# Changing a nanobody against MdtR

A phenylalanine sits on a helix of MdtR, an HTH-type transcriptional repressor from Bacillus subtilis, in a surface that mixes nonpolar and charged side chains. This protein is the target for the nanobody below. All structures and binding outcomes here are computed predictions, and none has been measured in an experiment.

Target sequence: MKSADQLMSDIQLSLQALFQKIQPEMLESMEKQGVTPAQLFVLASLKKHGSLKVSEIAERMEVKPSAVTLMADRLEQKNLIARTHNTKDRRVIDLSLTDEGDIKFEEVLAGRKAIMARYLSFLTEEEMLQAAHITAKLAQAAETDEKQNMKRGNG

Starting nanobody: EVQLLESGGGEVQPGGSLRLSCAASGFDVSTSLMSWYRQAPGKQREWVSTIKSDGSTYYAESVKGRFTISRDNAKNTLYLQMSSLRAEDTAVYYCAKSFRGKDFKDPLLEIIYWGQGTLVTVKP

Structure prediction before any mutation:
């Protein structure tokens, strides 16, 4: 019988091996669809918030505004985002998704979801139910721990 | 535009030392999570070392005590000082910037910027 320490080691090694296989496939899928990871983040942020200023995207990405401006040029050239001048400050540019941008974002997510589904297809139905339960339990615990640390960090 | 340019690779005898550099543009190294990875021929890319914005450093067990990650914020440059090099350290070394945004609840949106790599060869 395996000890608790051996089981924890096995889980850690198996997760590491799994992610090392999945991560390159996810990147390759996005490249084939013509979207870089940074571009996907911009599309996701705009989907979530409706519109964002260039400065807000730069802050969220931890990059200089000039890097965002170049990326926005490329996304606009592909008709995935639209630029508008902010009505309160004409020097400010708001970015938002176009209809084509929304469709492209959903297509990229569908491709990434298909990769995950293929890896999960190795599980039996019973194993899938157990995996869903276990991962949800861990995700909930991680979410609770993060909120507690944020409250303490604000002290 | 975010760019990472590695340099400092080359051939070295076992037990030797090298310092790798990674010149960064489009962001500040000082406020970013920066890492070194390596890829040996025929193998998958593996993590080597990380430095966080607060200066905390982390190392893979295989390099702990032999490699030192550091940065020069004024030059916006990341370094990897390698000593006591072994044949198994032969690889292409990559500089990487990772980030997690406010919308991180989707782990499929992890973003890593990579350099082109610099080759380190430790002679047998």
């Amino acid at each position: 019988m395996k000890s608790a320490d051996q089981l924890m080691s096995d889980i850690q090694l198996s997760l590491q091996a799994l992610f090392q296989k999945i991560q390159p496939e996810m990147l390759e899928s996005m490249e084939k669809q013509g979207v870089t990871p940074a571009q996907l983040f911009v599309l996701a942020s705009l989907k979530k918030h409706g519109s964002l200023k260039v400065s807000e995207i730069a802050e969220r990405m931890e990059v200089k505004p000039s890097a965002v401006t170049l990326m926005a040029d490329r996304l606009e050239q592909k008709n995935l985002i639209a630029r508008t001048h902010n009505t309160k400050d004409r020097r400010v540019i708001d970015l938002s998704l176009t209809d084509e941008g929304d469709i492209k974002f959903e297509e990229v997510l569908a491709g990434r979801k298909a990769i995950m589904a293929r890896y999960l297809s190795f599980l039996t139905e019973e194993e899938m139910l157990q995996a869903a339960h276990i991962t949800a339990k861990l995700a909930q615990a991680a979410e609770t721990d993060e909120k507690q640390n944020m409250k303490r960090g604000n002290g | 535009e975010v760019q990472l340019l590695e340099s400092g690779g080359g051939e070295v005898q076992p037990g030797g030392s090298l310092r790798l550099s990674c010149a960064a543009s489009g962001f500040d190294v000082s406020t970013s999570l920066m890492s070194w990875y390596r890829q040996a021929p025929g193998k998958q890319r593996e993590w080597v070392s990380t430095i966080k914005s607060d200066g905390s450093t982390y190392y893979a067990e295989s390099v702990k005590g032999r490699f030192t990650i550091s940065r020069d914020n004024a030059k916006n440059t990341l370094y990897l000082q390698m000593s006591s090099l072994r044949a198994e350290d032969t690889a292409v070394y990559y500089c990487a910037k990772s980030f997690r945004g406010k919308d991180f609840k989707d782990p499929l949106l992890e973003i890593i910027y990579w350099g082109q790599g610099t080759l380190v060869t430790v002679k047998p």

Residues are numbered sequentially along each chain, without an antibody numbering scheme. Every change is made in the binder and compared with the working design, the best one so far.

## I111W

What happens when tryptophan replaces I111 in the CDR3 loop? Predicted affinity stays about the same. Neither the starting design nor this variant can be placed reliably on the target, so there are no contacts to interpret. I111 stays.

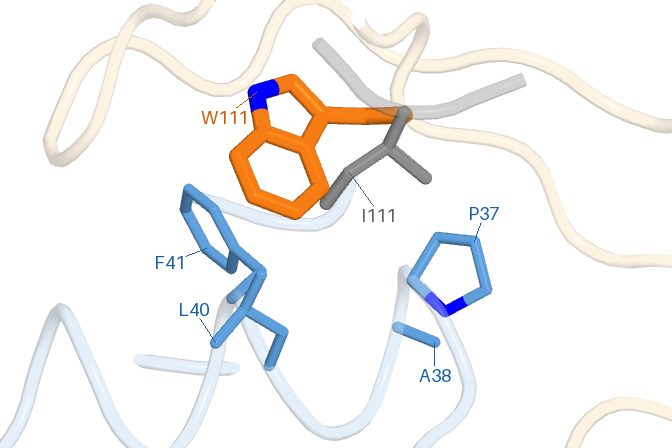
I111W, with the old side chain in gray, the new one in orange and target residues P37, A38, L40 and F41 in blue. The close-ups each come from a single predicted structure, whose polar contacts are dashed; only those that persist from model to model count as bonds in the text.

## L108F

How does phenylalanine fare in place of CDR3's L108? It gives a better predicted binder. The nanobody now takes a defined position, with the new ring against target residues F19, I22, M26 and M116. Burying an aromatic side chain in this nonpolar patch plausibly helps seat the loop. L108F is carried forward.

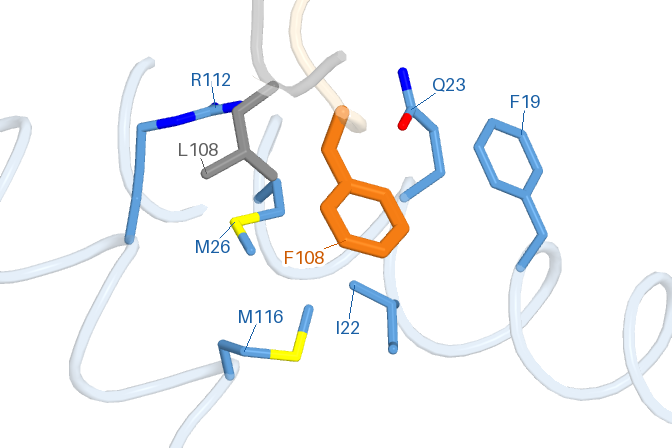
L108F beside target residues F19, I22, Q23, M26, R112 and M116.

## K105P

What does proline do in place of K105 in CDR3? Predicted affinity rises. The lysine's salt bridge to target E143 gives way to proline packing against target L109, and binder E1 loses its salt bridge to target R74. Proline restricts the backbone, so a stiffer loop and a nonpolar contact may outweigh the lost charge pairs. K105P joins the working design.

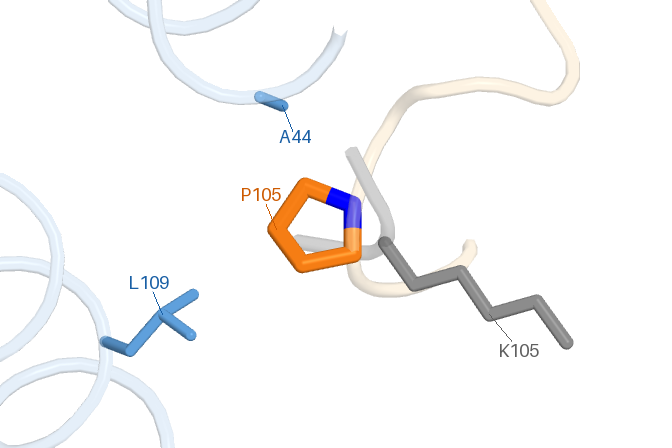
K105P near target A44 and L109, with the old binder superimposed on the new pose.

## F99D

What follows from exchanging CDR3's F99 for aspartate? Predicted affinity falls sharply. The phenylalanine rests against target F41, R60, M61 and E62, whereas the variant has no reliable placement. A short, charged side chain probably cannot cover the same surface, and target E62 may repel it. F99 is retained.

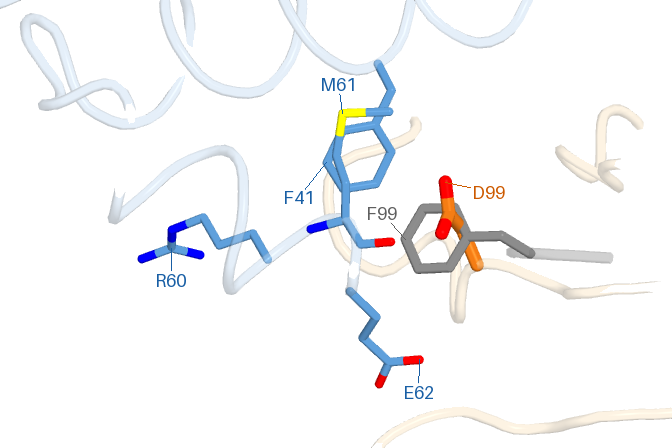
F99D with target residues F41, R60, M61 and E62.

## F104L

How does leucine compare with F104 in CDR3? The change is computed to be neutral. Either side chain lies against target F41, suggesting that this contact needs no aromatic ring. Binder K97 gains a salt bridge to target E62 and binder P105 reaches target L40, without net benefit. The working design is unchanged.

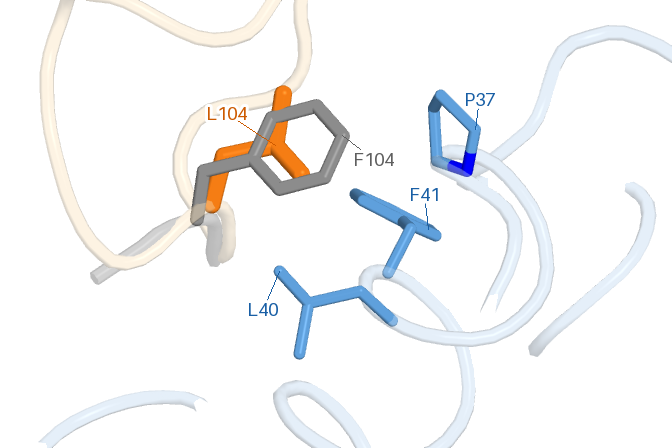
F104L next to target P37, L40 and F41.

## F108L

What if CDR3 position 108 returns to leucine, now that P105 is present? Predicted affinity holds roughly level. Leucine still meets target F19 and makes a backbone hydrogen bond to Q23, but gives up I22, M26 and M116. Binder L109 shifts from target P37 and L40 to M26, and binder E1 regains its salt bridge to target R74.

These adjustments may compensate for the missing ring, whose earlier advantage seems to depend on the rest of the loop. F108 stays.

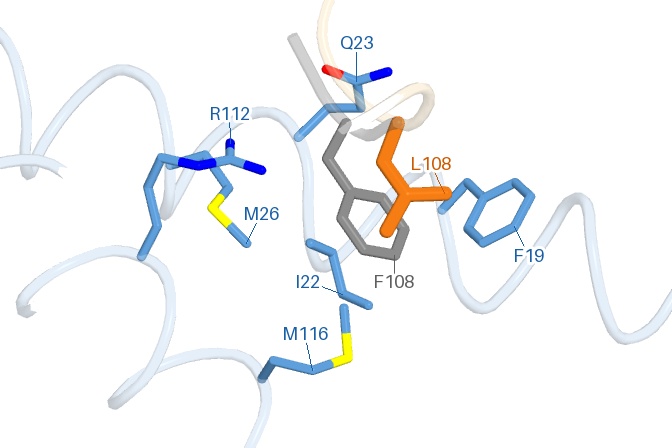
F108L among target residues F19, I22, Q23, M26, R112 and M116.

## G26Y

What comes of putting tyrosine at G26 in CDR1? The variant is about as good a predicted binder. Both residues hydrogen-bond to target K64, backbone to backbone, which requires no particular side chain. Elsewhere, binder P105 gains target L40 while binder V2 loses target V63. Glycine is kept.

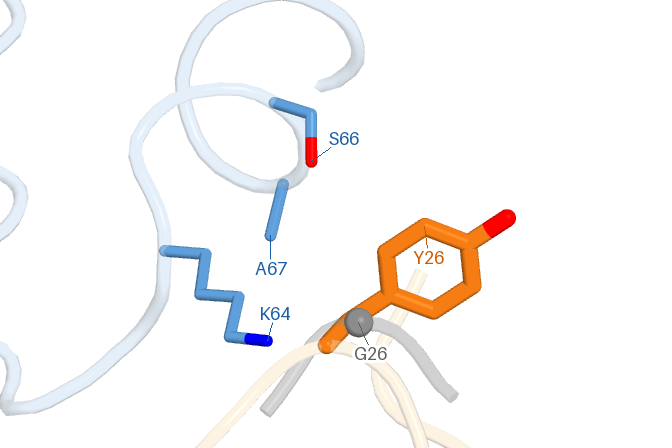
G26Y alongside target K64, S66 and A67.

## D103E

How does the longer glutamate perform at CDR3's D103? Predicted affinity hardly moves. Aspartate lies against target F41 and S45, hydrogen-bonds to S45 and forms salt bridges with K48 and R60. Glutamate keeps all but the K48 bridge, adding a hydrogen bond to target H49 and packing against R60. Either acid appears to suit this positively charged patch, and D103 remains.

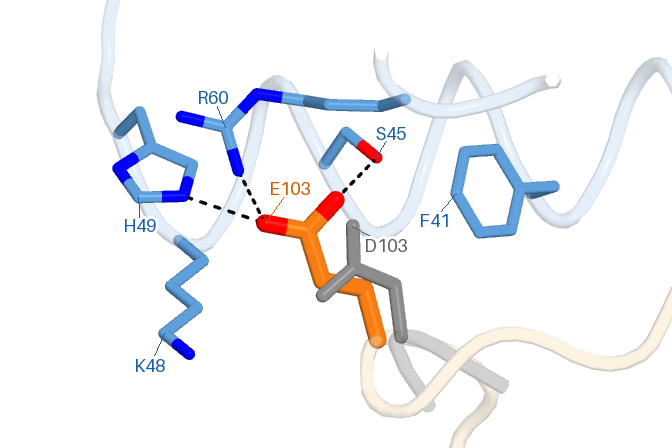
D103E with target residues F41, S45, K48, H49 and R60.

## R100S

What is the effect of shortening R100 in CDR3 to serine? It is computed to make little difference. Neither residue holds a lasting contact with the target, which may be why the charge is dispensable. Nearby contacts shift, including a new hydrogen bond from the backbone of binder K102 to target K48. The change is not adopted.

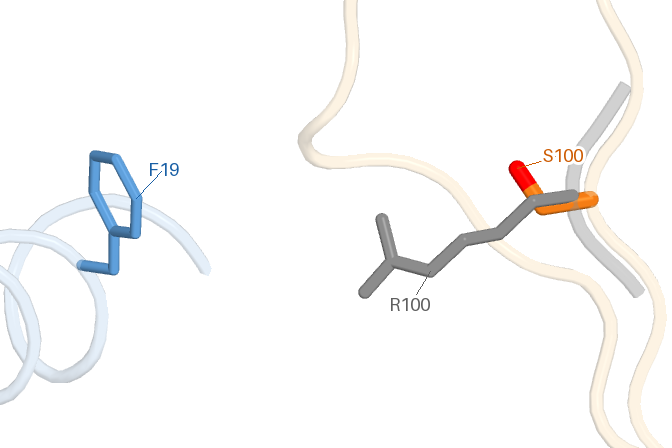
R100S shown with target F19.

## D103I

What happens with isoleucine at CDR3's D103? The result is a poorer predicted binder. Isoleucine settles against target L40, F41 and A44, abandoning the hydrogen bond to S45 and the salt bridges to K48 and R60. Binder K102 gains bridges to target E143 and E146, apparently too little to compensate. Since glutamate is tolerated, the negative charge is probably what matters. D103 is kept.

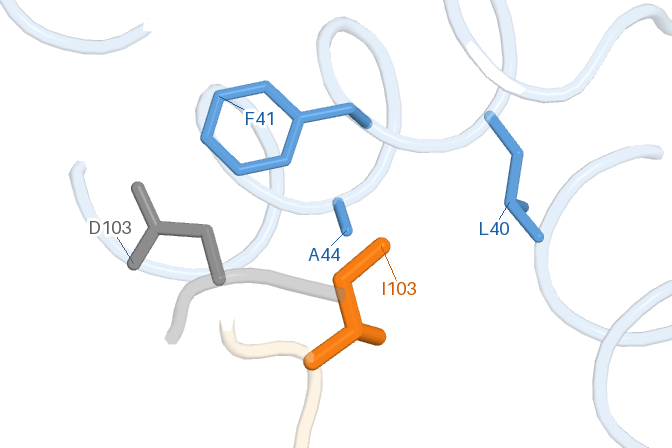
D103I near target L40, F41 and A44, with the old binder overlaid on the new pose.

## R100V

How does the design respond to valine at CDR3's R100? Predicted affinity is essentially unchanged. Like arginine and serine, valine finds no steady partner on the target. With charged, polar and nonpolar residues faring alike, this side chain seems to contribute little. R100 stays.

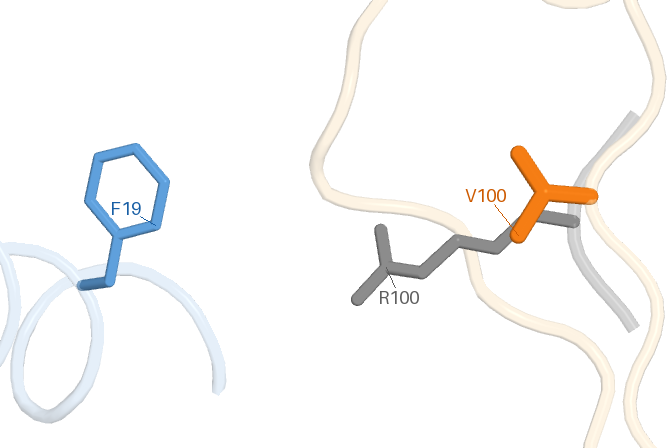
R100V shown with target F19.

## P107M

What does methionine bring in place of P107 in CDR3? The computed effect is negligible. Proline has no persistent target contact, and methionine only grazes target F19, probably burying too little surface to matter. The working design keeps P107.

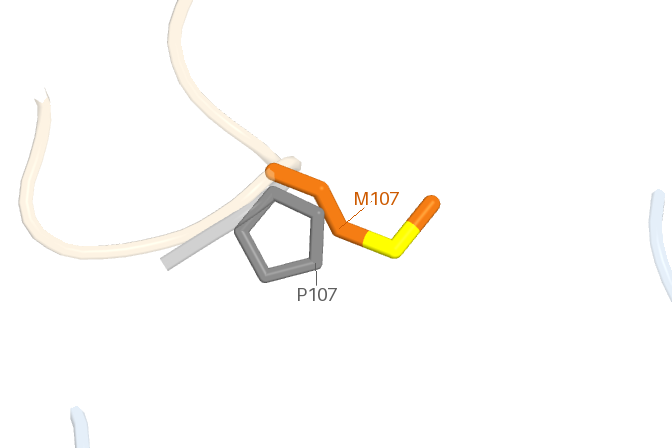
P107M, with no target residue near enough to be drawn.

## F108Y

What if CDR3's F108 gains a hydroxyl and becomes tyrosine? The change is computed to be unfavorable. Tyrosine keeps target F19 but loses I22, M26 and M116, and binder L109 leaves target P37 and L40. Leucine loses similar contacts without a penalty, so those losses alone do not explain the result. The cost may lie in fitting a longer, polar-tipped side chain into a nonpolar patch. F108 remains.

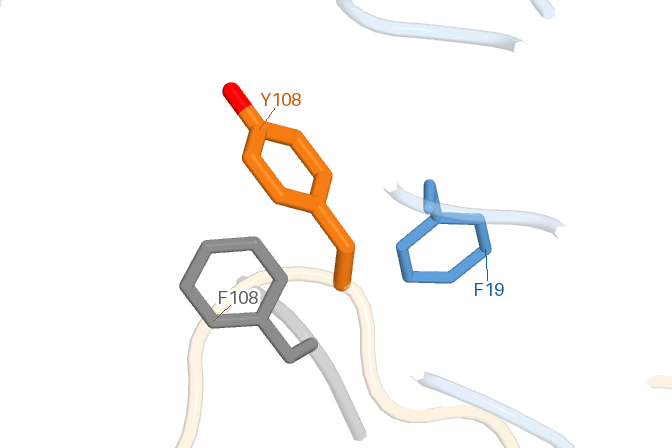
F108Y beside target F19, with the old binder superimposed on the new pose.

## F104S

How does serine fare at CDR3's F104? Predicted affinity rises greatly. Phenylalanine presses against target F41, while serine only brushes it, so the contacts do not account for the gain. Since leucine makes no difference here, a much smaller or more polar residue may let the loop settle more comfortably. F104S enters the working design.

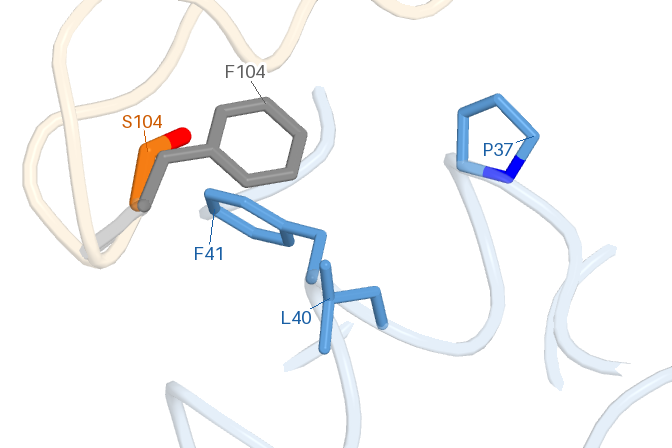
F104S next to target P37, L40 and F41.

## Y113F

What follows when Y113 in CDR3 loses its hydroxyl? The variant is a comparable predicted binder. Tyrosine skims target A38, M61 and V63, and phenylalanine skims only V63, suggesting a peripheral role. A new hydrogen bond from binder R100 to target Q23 brings no evident advantage. Y113 is retained.

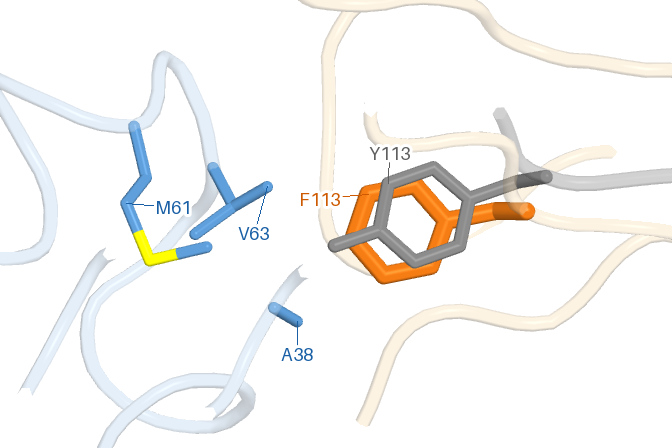
Y113F with target residues A38, M61 and V63.

## D106W

What does tryptophan do in place of CDR3's D106? It makes a far poorer predicted binder. Aspartate forms a salt bridge with target R112, and with tryptophan the nanobody no longer has a dependable position on the target. Lost charge, added bulk or both could be responsible. D106 stays.

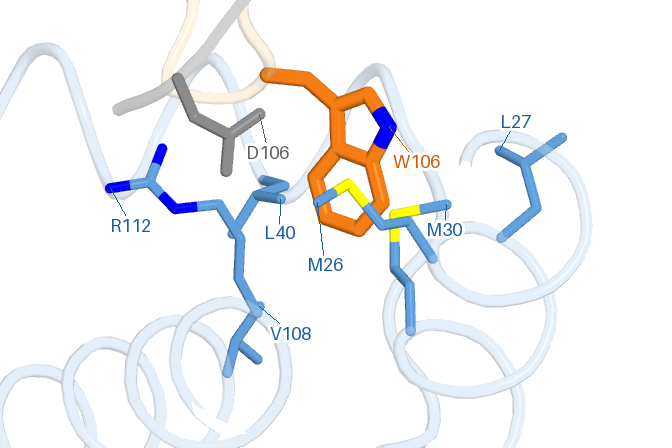
D106W amid target residues M26, L27, M30, L40, V108 and R112.

## The resulting design

The best design overall is F104S+K105P+L108F, a far better predicted binder than the start, with a confidently modelled interface.

Final sequence: EVQLLESGGGEVQPGGSLRLSCAASGFDVSTSLMSWYRQAPGKQREWVSTIKSDGSTYYAESVKGRFTISRDNAKNTLYLQMSSLRAEDTAVYYCAKSFRGKDSPDPFLEIIYWGQGTLVTVKP

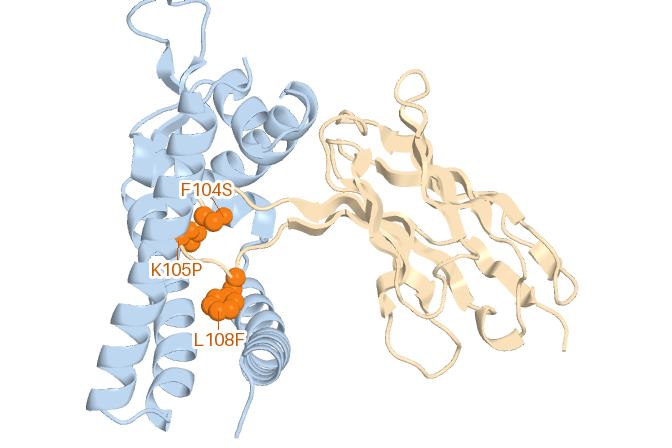
The whole final complex, with the target in pale blue, the binder in pale orange and side chains that differ from the start as orange spheres.

## What MdtR wants from a binder

The predictions favor a CDR3 that covers the nonpolar surface around target F41. Binder F99 lays its ring against target F41, M61 and E62, while binder L109 and I111 both meet target P37 and F41. Binder position 108 suits a hydrophobic residue facing target F19. Phenylalanine there also reaches I22, M26 and M116, though leucine does about as well once binder P105 is present.

Acidic side chains are favored at binder 103, facing target K48 and R60, and at binder 106, facing target R112. Between them, the predictions prefer a small serine at 104 and proline at 105, the latter against target L109. CDR1 adds contacts to target K64 through the backbone of G26 and a salt bridge from D28.

The changes tried at binder positions 26, 100, 107 and 113 have little computed effect. The predictions argue against aspartate at 99, tyrosine at 108, and trading the acid at 103 or 106 for a hydrophobic side chain.